Researcher: Which surface does the binder cover on this Nudix hydrolase domain-containing protein from Tumebacillus?

The target: MKVINKIRAMNLAFLFNGDDVLMIHRGAHKKIWPNKWSGVGGNVETHEYQNLAESVLREIREETGITPEQVIDLSQRYLIFRQWDDELRQLYVYFGRTTTREIIQTDEGVLKWISRNEWLDLDLIPTNRVMIEHYLQHEQERTVFMSVHTDDDSSPNWIRMNN

The starting 84-residue minibinder: KIFDINMTAEDIRQLLILSPGAYKIELPEEQRKALYKAQSDFVKAVKKADSPEAAKKAWSDFKSSFRSLYSNYEQLLAERERRR

The predicted pose of the binder on its target:
């Protein structure tokens, strides 16, 4: 592994309405993972480290138009460390539900409601795929899971938080 | 594999506060470098872990590192607040 020279805190959210999950099909112009599918998310901004849930809600609103009042049961389910090259990303992953399916498209990519039965059929960003596979097998567990990923790691070790 | 580790909400909060961009005051350069090394070592150890004992050691070593840095950060922040 290369020496880490950069650390970045990021959020990721998966929002359900019924049995459908809101996903972004990333545009072909994106520098990283063009044309792949991911949840909603972005960088944690300087003033948001004291309340990551608010950071996630800001990203949700900016990328989808769904307001904080329309998001319910939002909670962190994963913490993922991902490294490639000299950058370590700390990915704080939230799951929740929405009271609406109304969305506003942006130039970030194309938003679609995807059936959970077709979720793994998407061409997913690798980190998302590995985590979604784990989530579907451990959905009933309310604890936070932690793992370390590389882009080619399909079977990471998972750490379950015991309070 | 799934390893059970005693990781508390307070442990995660302390790590978050030490994340880049979270600082209310800047950490000294040597302490920032120590945090980067500790995270790199933790990542390597978790990836290689083949037993619960190895995973617990990786976490224990990482926790010891960031708790020390967090205690120093708290002291520096408290000193700044007293001067106001």
């Amino acid at each position: 592994m290369k020496v880490i020279n950069k650390i970045r805190a990021m959020n990721l959210a998966f929002l359900f309405n019924g049995d459908d999950v809101l996903m972004i099909h990333r545009g072909a112009h994106k520098k990283i993972w063009p044309n792949k599918w991911s949840g909603v998310g972005g960088n944690v901004e300087t003033h948001e480290y004291q309340n990551l849930a608010e950071s996630v809600l800001r990203e949700i609103r900016e990328e989808t138009g769904i307001t904080p009042e329309q998001v319910i049961d939002l909670s962190q389910r994963y913490l993922i460390f991902r490294q490639w090259d000299d950058e370590l990303r700390q990915l704080y992953v939230y799951f929740g539900r929405t009271t609406t399916r109304e969305i506003i498209q942006t130039d970030e990519g194309v938003l679609k409601w995807i059936s959970r039965n077709e979720w793994l059929d998407l061409d997913l960003i690798p980190t998302n795929r590995v985590m979604i596979e784990h989530y579907l097998q451990h959905e009933q567990e309310r604890t936070v899971f932690m793992s370390v990923h590389t882009d080619d790691d399909s079977s990471p070790n998972w750490i379950r938080m015991n309070n | 594999k799934i390893f059970d580790i005693n990781m508390t909400a307070e442990d995660i909060r302390q790590l978050l506060i030490l994340s880049p961009g979270a600082y209310k005051i800047e950490l000294p350069e040597e302490q920032r470098k120590a945090l980067y090394k500790a995270q790199s070592d933790f990542v390597k150890a978790v990836k290689k872990a083949d037993s619960p004992e190895a995973a617990k050691k990786a976490w224990s070593d990482f926790k010891s590192s960031f708790r020390s840095l967090y205690s120093n950060y708290e002291q520096l922040l408290a000193e700044r607040e007293r001067r106001r």

Modeller: Its first strand pairs with the target's strand from Trp158 to Asn162, while its helices cover a neighbouring, largely hydrophobic patch. All structures and effects here are computed, by comparing predicted interfaces, rather than measured.

Researcher: Binder Phe3 rests on target Asn157 and makes backbone hydrogen bonds with Trp158 and Arg160. Does p.Phe3Ser attach better?

Modeller: No, it is predicted to attach less well. No reliable binding pose emerges; the ring may help hold the strand in place.

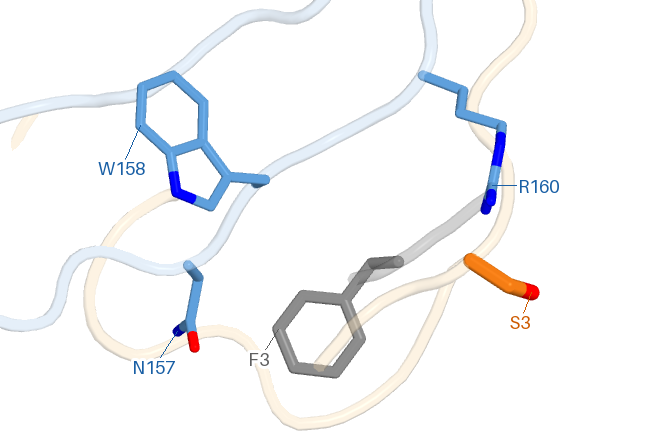
Binder p.Phe3Ser near target Asn157, Trp158 and Arg160, with the old side chain gray, the new orange and target residues blue. Here and below, any dashes link polar atoms that lie close in one sampled model; a bond that most other predictions lack is treated as absent in the text.

Researcher: Binder Gln39 touches target Leu88 and hydrogen-bonds to Gln90. Is p.Gln39Leu likely to be harmful?

Modeller: No, a large benefit is predicted, and this becomes the baseline. Leucine gives up the hydrogen bond but meets target Ile7 as well as Leu88, probably suiting these oily neighbours better than an amide.

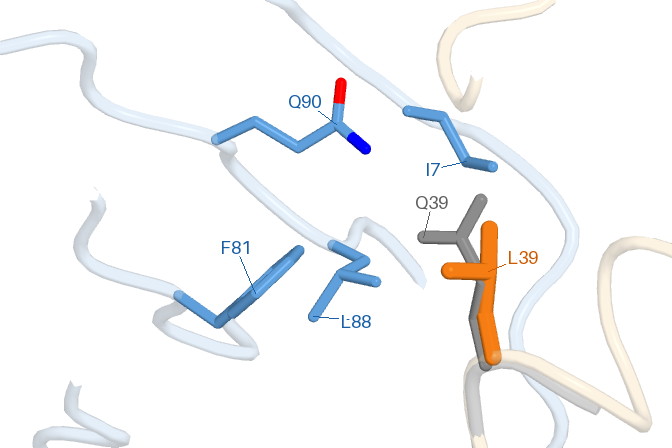
Binder p.Gln39Leu with target Ile7, Phe81, Leu88 and Gln90.

Researcher: Binder Asn6 grazes target Asn162. What consequence does p.Asn6Lys have?

Modeller: Predicted binding is essentially unchanged, so the baseline stays. Lysine's contact is just as marginal.

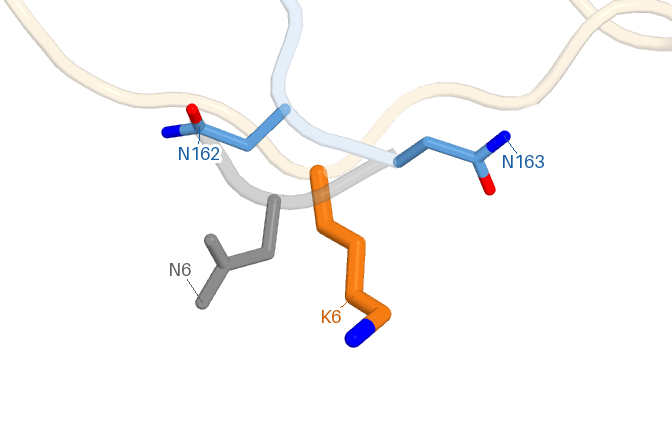
Binder p.Asn6Lys with target Asn162 and Asn163.

Researcher: Back at binder Phe3, against target Asn157, is p.Phe3Trp expected to increase affinity?

Modeller: No, a decrease is expected. The strand pairing survives, but binder Val46 and Lys47 lose hydrogen bonds to target Asn157. The larger ring may nudge their helix away.

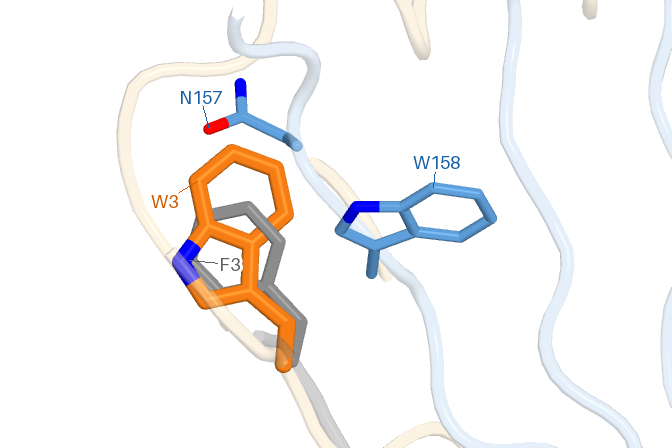
Binder p.Phe3Trp with target Asn157 and Trp158.

Researcher: Binder Pro20 lies against target Ile7. Does p.Pro20Val improve attachment?

Modeller: Yes, in the prediction, and it is carried forward. Valine meets target Val44 instead, and binder Ile12 and Leu15 gain contacts with target Tyr92 and Phe81. Removing proline may let the helix settle differently.

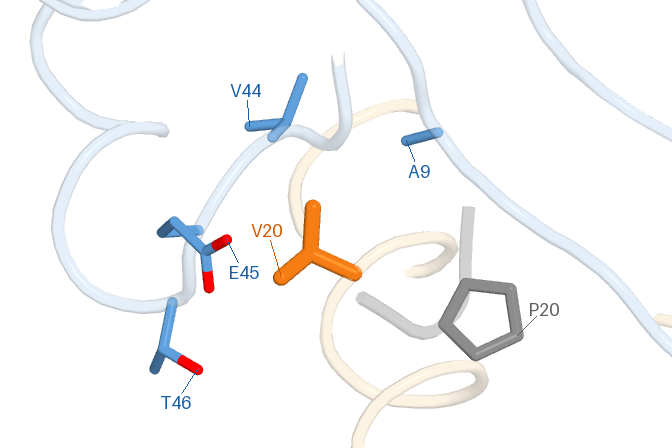
Binder p.Pro20Val with target Ala9, Val44, Glu45 and Thr46, the old binder overlaid on the new pose.

Researcher: Binder Leu15 touches target Phe81, Tyr23 touches target Ile7 and Arg8, and Tyr36 spans target Ile4 to Ile7. Is combining p.Leu15Val, p.Tyr23Val and p.Tyr36Asp likely to hurt?

Modeller: Yes, harm is predicted. Binder Val15 loses the phenylalanine, Val23 has no lasting contact, and Asp36 keeps only target Ile4. Shorter side chains probably cover too little, though no single replacement can be blamed.

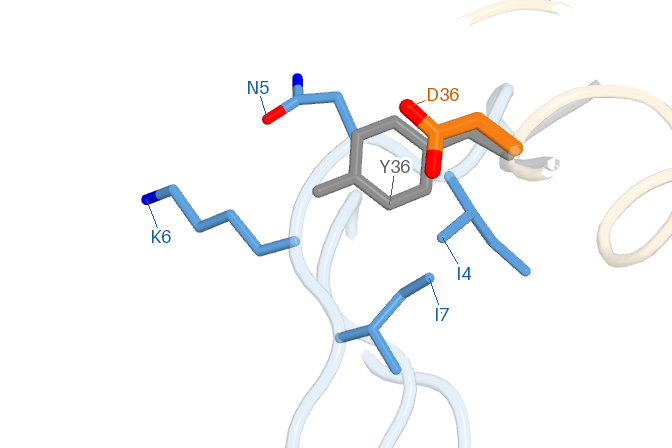
Binder p.Tyr36Asp with target Ile4, Asn5, Lys6 and Ile7.

Researcher: Binder Lys1 pairs with target Trp158's backbone, Asn6 grazes the target's end, and Ala22 touches target Ile7. What follows from p.Lys1Phe, p.Asn6Ser and p.Ala22Thr?

Modeller: Modelled binding weakens. Binder Phe1 adds contact with target Asn157 and Ser6 stays marginal, but Thr22 loses its partner and Leu39 leaves target Phe81. Those losses may outweigh the gain.

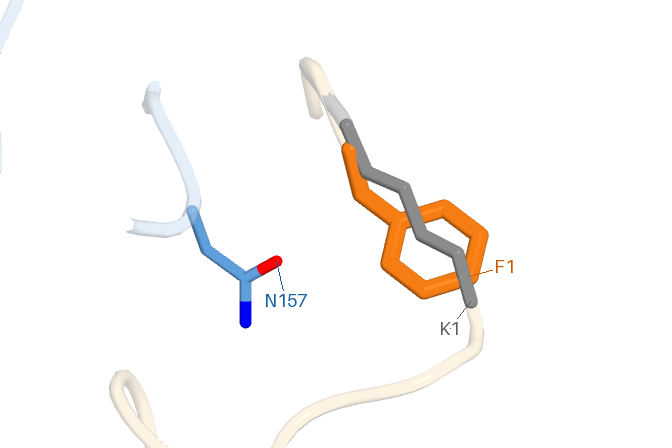
Binder p.Lys1Phe with target Asn157.

Researcher: Binder Met7 touches target Met146 and Met161, Ala9 brushes target Met161, and Lys47 contacts target Val148 and Thr150 and forms a salt bridge with Asp153. Should p.Met7Ala, p.Ala9Pro and p.Lys47Leu raise affinity?

Modeller: Yes, an increase is expected, and all three enter the baseline. Binder Ala7 gains a backbone bond to target Asn162, Pro9 makes no stable contact, and Leu47 keeps target Val148. Binder Ile5 and Ile12 now reach target Met161, so closer packing may offset the lost salt bridge.

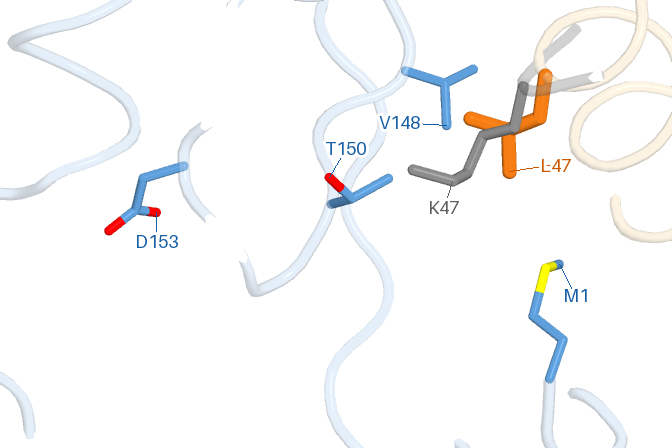
Binder p.Lys47Leu with target Met1, Val148, Thr150 and Asp153.

Researcher: Along the binder's strand, Phe3 touches target Asn157, Ile5 touches target Ile159 and Met161, and Ala7 also touches Met161. Does the binder attach better with p.Phe3Tyr, p.Ile5Val and p.Ala7Gly?

Modeller: Yes, it is predicted to, making this the baseline. Binder Tyr3 and Val5 keep the same partners, while Gly7 retains only its backbone bond. The contacts do not explain the gain.

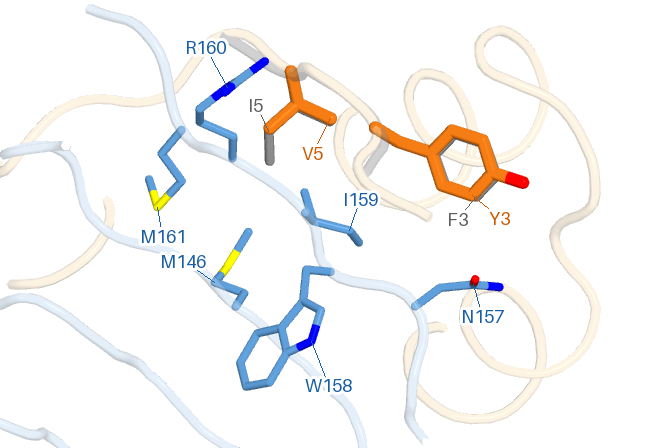
Binder p.Ile5Val and p.Phe3Tyr with target Met146 and Asn157 through Met161.

Researcher: Binder Tyr23 lies on target Ile7 and Arg8. Is p.Tyr23Glu likely to be harmful?

Modeller: No, it is predicted to be neutral, and tyrosine stays. Glutamate keeps both contacts and hydrogen-bonds to target Ala9's backbone, suggesting that a ring is dispensable here.

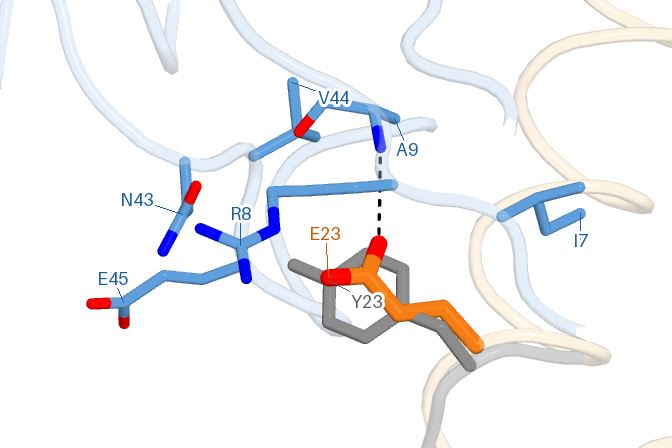
Binder p.Tyr23Glu with target Ile7 through Ala9 and Asn43 through Glu45.

Researcher: Binder Val5 sits on target Ile159 and Met161, Gly7 bonds to target Asn162, and Lys24 touches target Glu45. What do p.Val5Met, p.Gly7Ser and p.Lys24His do?

Modeller: Predicted binding becomes much weaker. The strand stays paired, binder Ser7 adds target Met161, and His24 shifts to target Val44 and Thr46. However, binder Ile12 and Arg13 lose target Gln76 and Leu52; extra bulk on the strand might displace their helix.

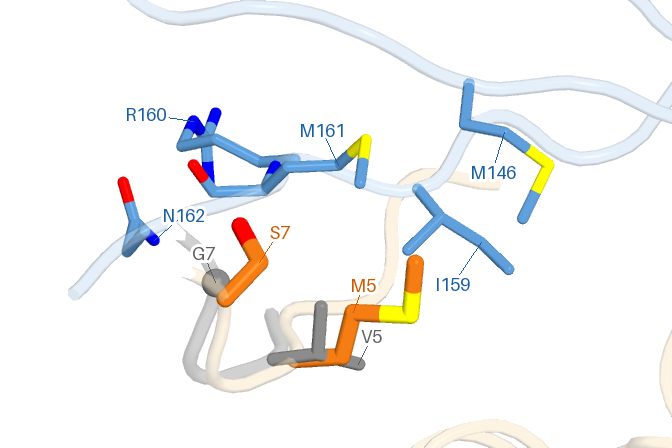
Binder p.Val5Met and p.Gly7Ser with target Met146 and Ile159 through Asn162.

Researcher: Binder Ile2 touches target Phe145 and Arg160, Gly7 bonds to target Asn162, and Pro9 skims target Asn163. Are p.Ile2Phe, p.Gly7Leu and p.Pro9His expected to increase affinity?

Modeller: No, a decrease is expected. Binder Leu7 and His9 reach target Met161, but Leu7 lacks the backbone bond and Phe2 loses both partners, merely brushing target Trp158. The strand probably fits less snugly.

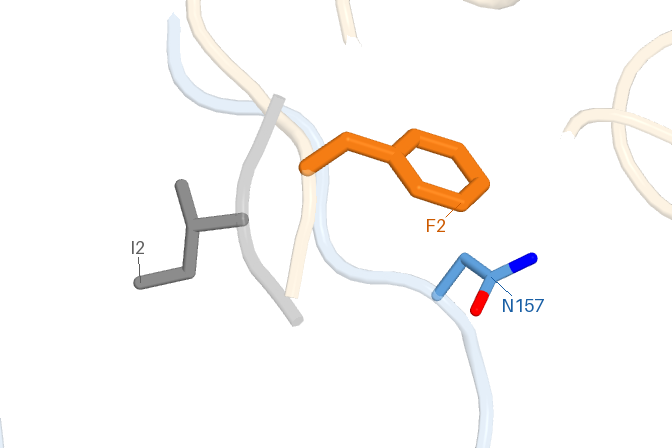
Binder p.Ile2Phe with target Asn157, the old binder overlaid on the new pose.

Researcher: Binder Lys1 hydrogen-bonds to target Asn157 and Trp158, Glu26 grazes target His47, and Val46 touches target Val148 and Ile159. Do p.Lys1Arg, p.Glu26Arg and p.Val46Met improve attachment?

Modeller: No, poorer attachment is predicted. Binder Arg1 loses the bond to target Asn157, Arg26 finds no steady partner, and Met46 keeps valine's contacts. The lost bond may contribute, but the cause is unclear.

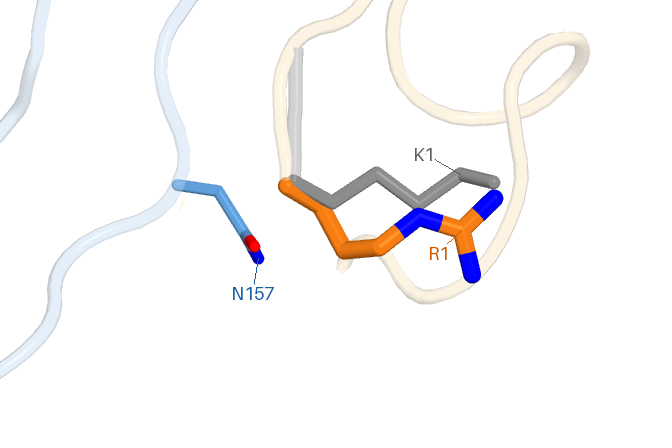
Binder p.Lys1Arg with target Asn157.

Researcher: Binder Val20 now touches target Val44, Thr46 and His47, Tyr23 touches target Ile7 and Arg8, and Trp59 covers target Met146 and Met161. Are p.Val20Gln, p.Tyr23Phe and p.Trp59Met likely to hurt?

Modeller: Yes, severe harm is predicted. Binder Gln20 moves to target Tyr49, Phe23 keeps only target Ile7, and Met59 hardly reaches target Met146. Packing thins at several sites, which may together account for it.

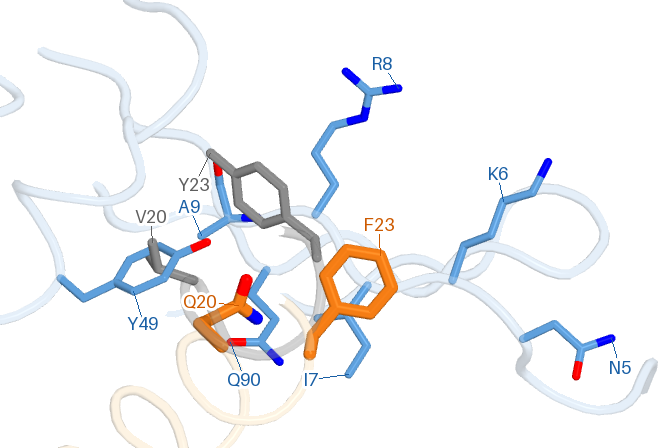
Binder p.Val20Gln and p.Tyr23Phe with target Asn5 through Ala9, Tyr49 and Gln90.

Researcher: Binder Tyr3 touches target Asn157, Val5 touches target Ile159 and Met161, and Val20 sits on the target's Val44 loop. What is the effect of p.Tyr3Leu, p.Val5Ile and p.Val20Ala?

Modeller: Computed binding weakens. Binder Leu3 and Ile5 preserve the strand contacts, while Ala20, like glutamine, moves to target Tyr49. Valine may fit the loop better, although this design does not isolate that.

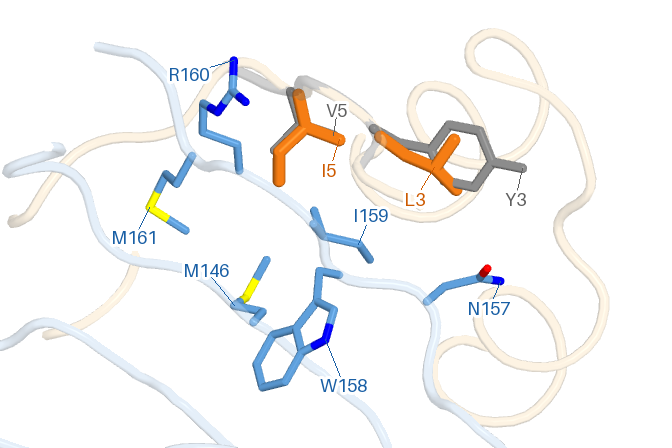
Binder p.Val5Ile and p.Tyr3Leu with target Met146 and Asn157 through Met161.

Researcher: Which design is best overall?

Modeller: The one combining p.Phe3Tyr, p.Ile5Val, p.Met7Gly, p.Ala9Pro, p.Pro20Val, p.Gln39Leu and p.Lys47Leu. It has a confidently modelled interface and is predicted to bind far better than the start.

Its sequence: KIYDVNGTPEDIRQLLILSVGAYKIELPEEQRKALYKALSDFVKAVLKADSPEAAKKAWSDFKSSFRSLYSNYEQLLAERERRR

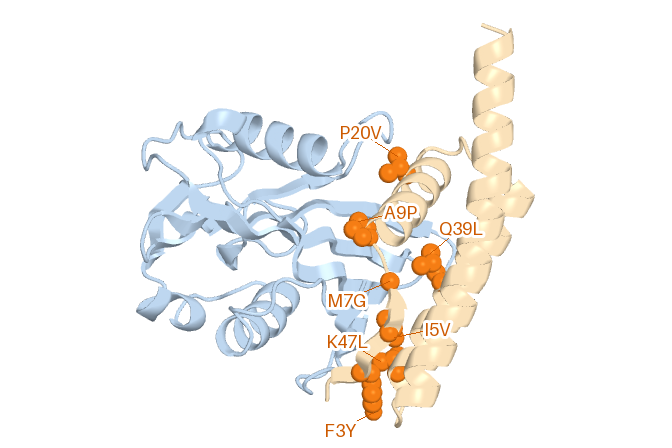
The final complex, target pale blue and binder pale orange, with side chains that differ from the start as orange spheres.

Researcher: What does this target want from a binder?

Modeller: The predictions favor a strand paired with target Trp158, Arg160 and Asn162, with phenylalanine or tyrosine at binder position 3. They also favor aliphatic side chains on the helices, most clearly binder Leu39 against target Ile7, Phe81 and Leu88, and binder Val20 against the target's Val44 loop. Binder position 6 tolerates lysine, and 23 glutamate.

Grouped replacements suggest, less firmly, valine at binder position 5, glycine or alanine at 7, leucine at 47, and keeping Ile2, Leu15, Tyr36 and Trp59. The predictions argue against serine or tryptophan at binder position 3 and, tentatively, against adding bulk along the strand or shortening the large side chains that cover the hydrophobic patch.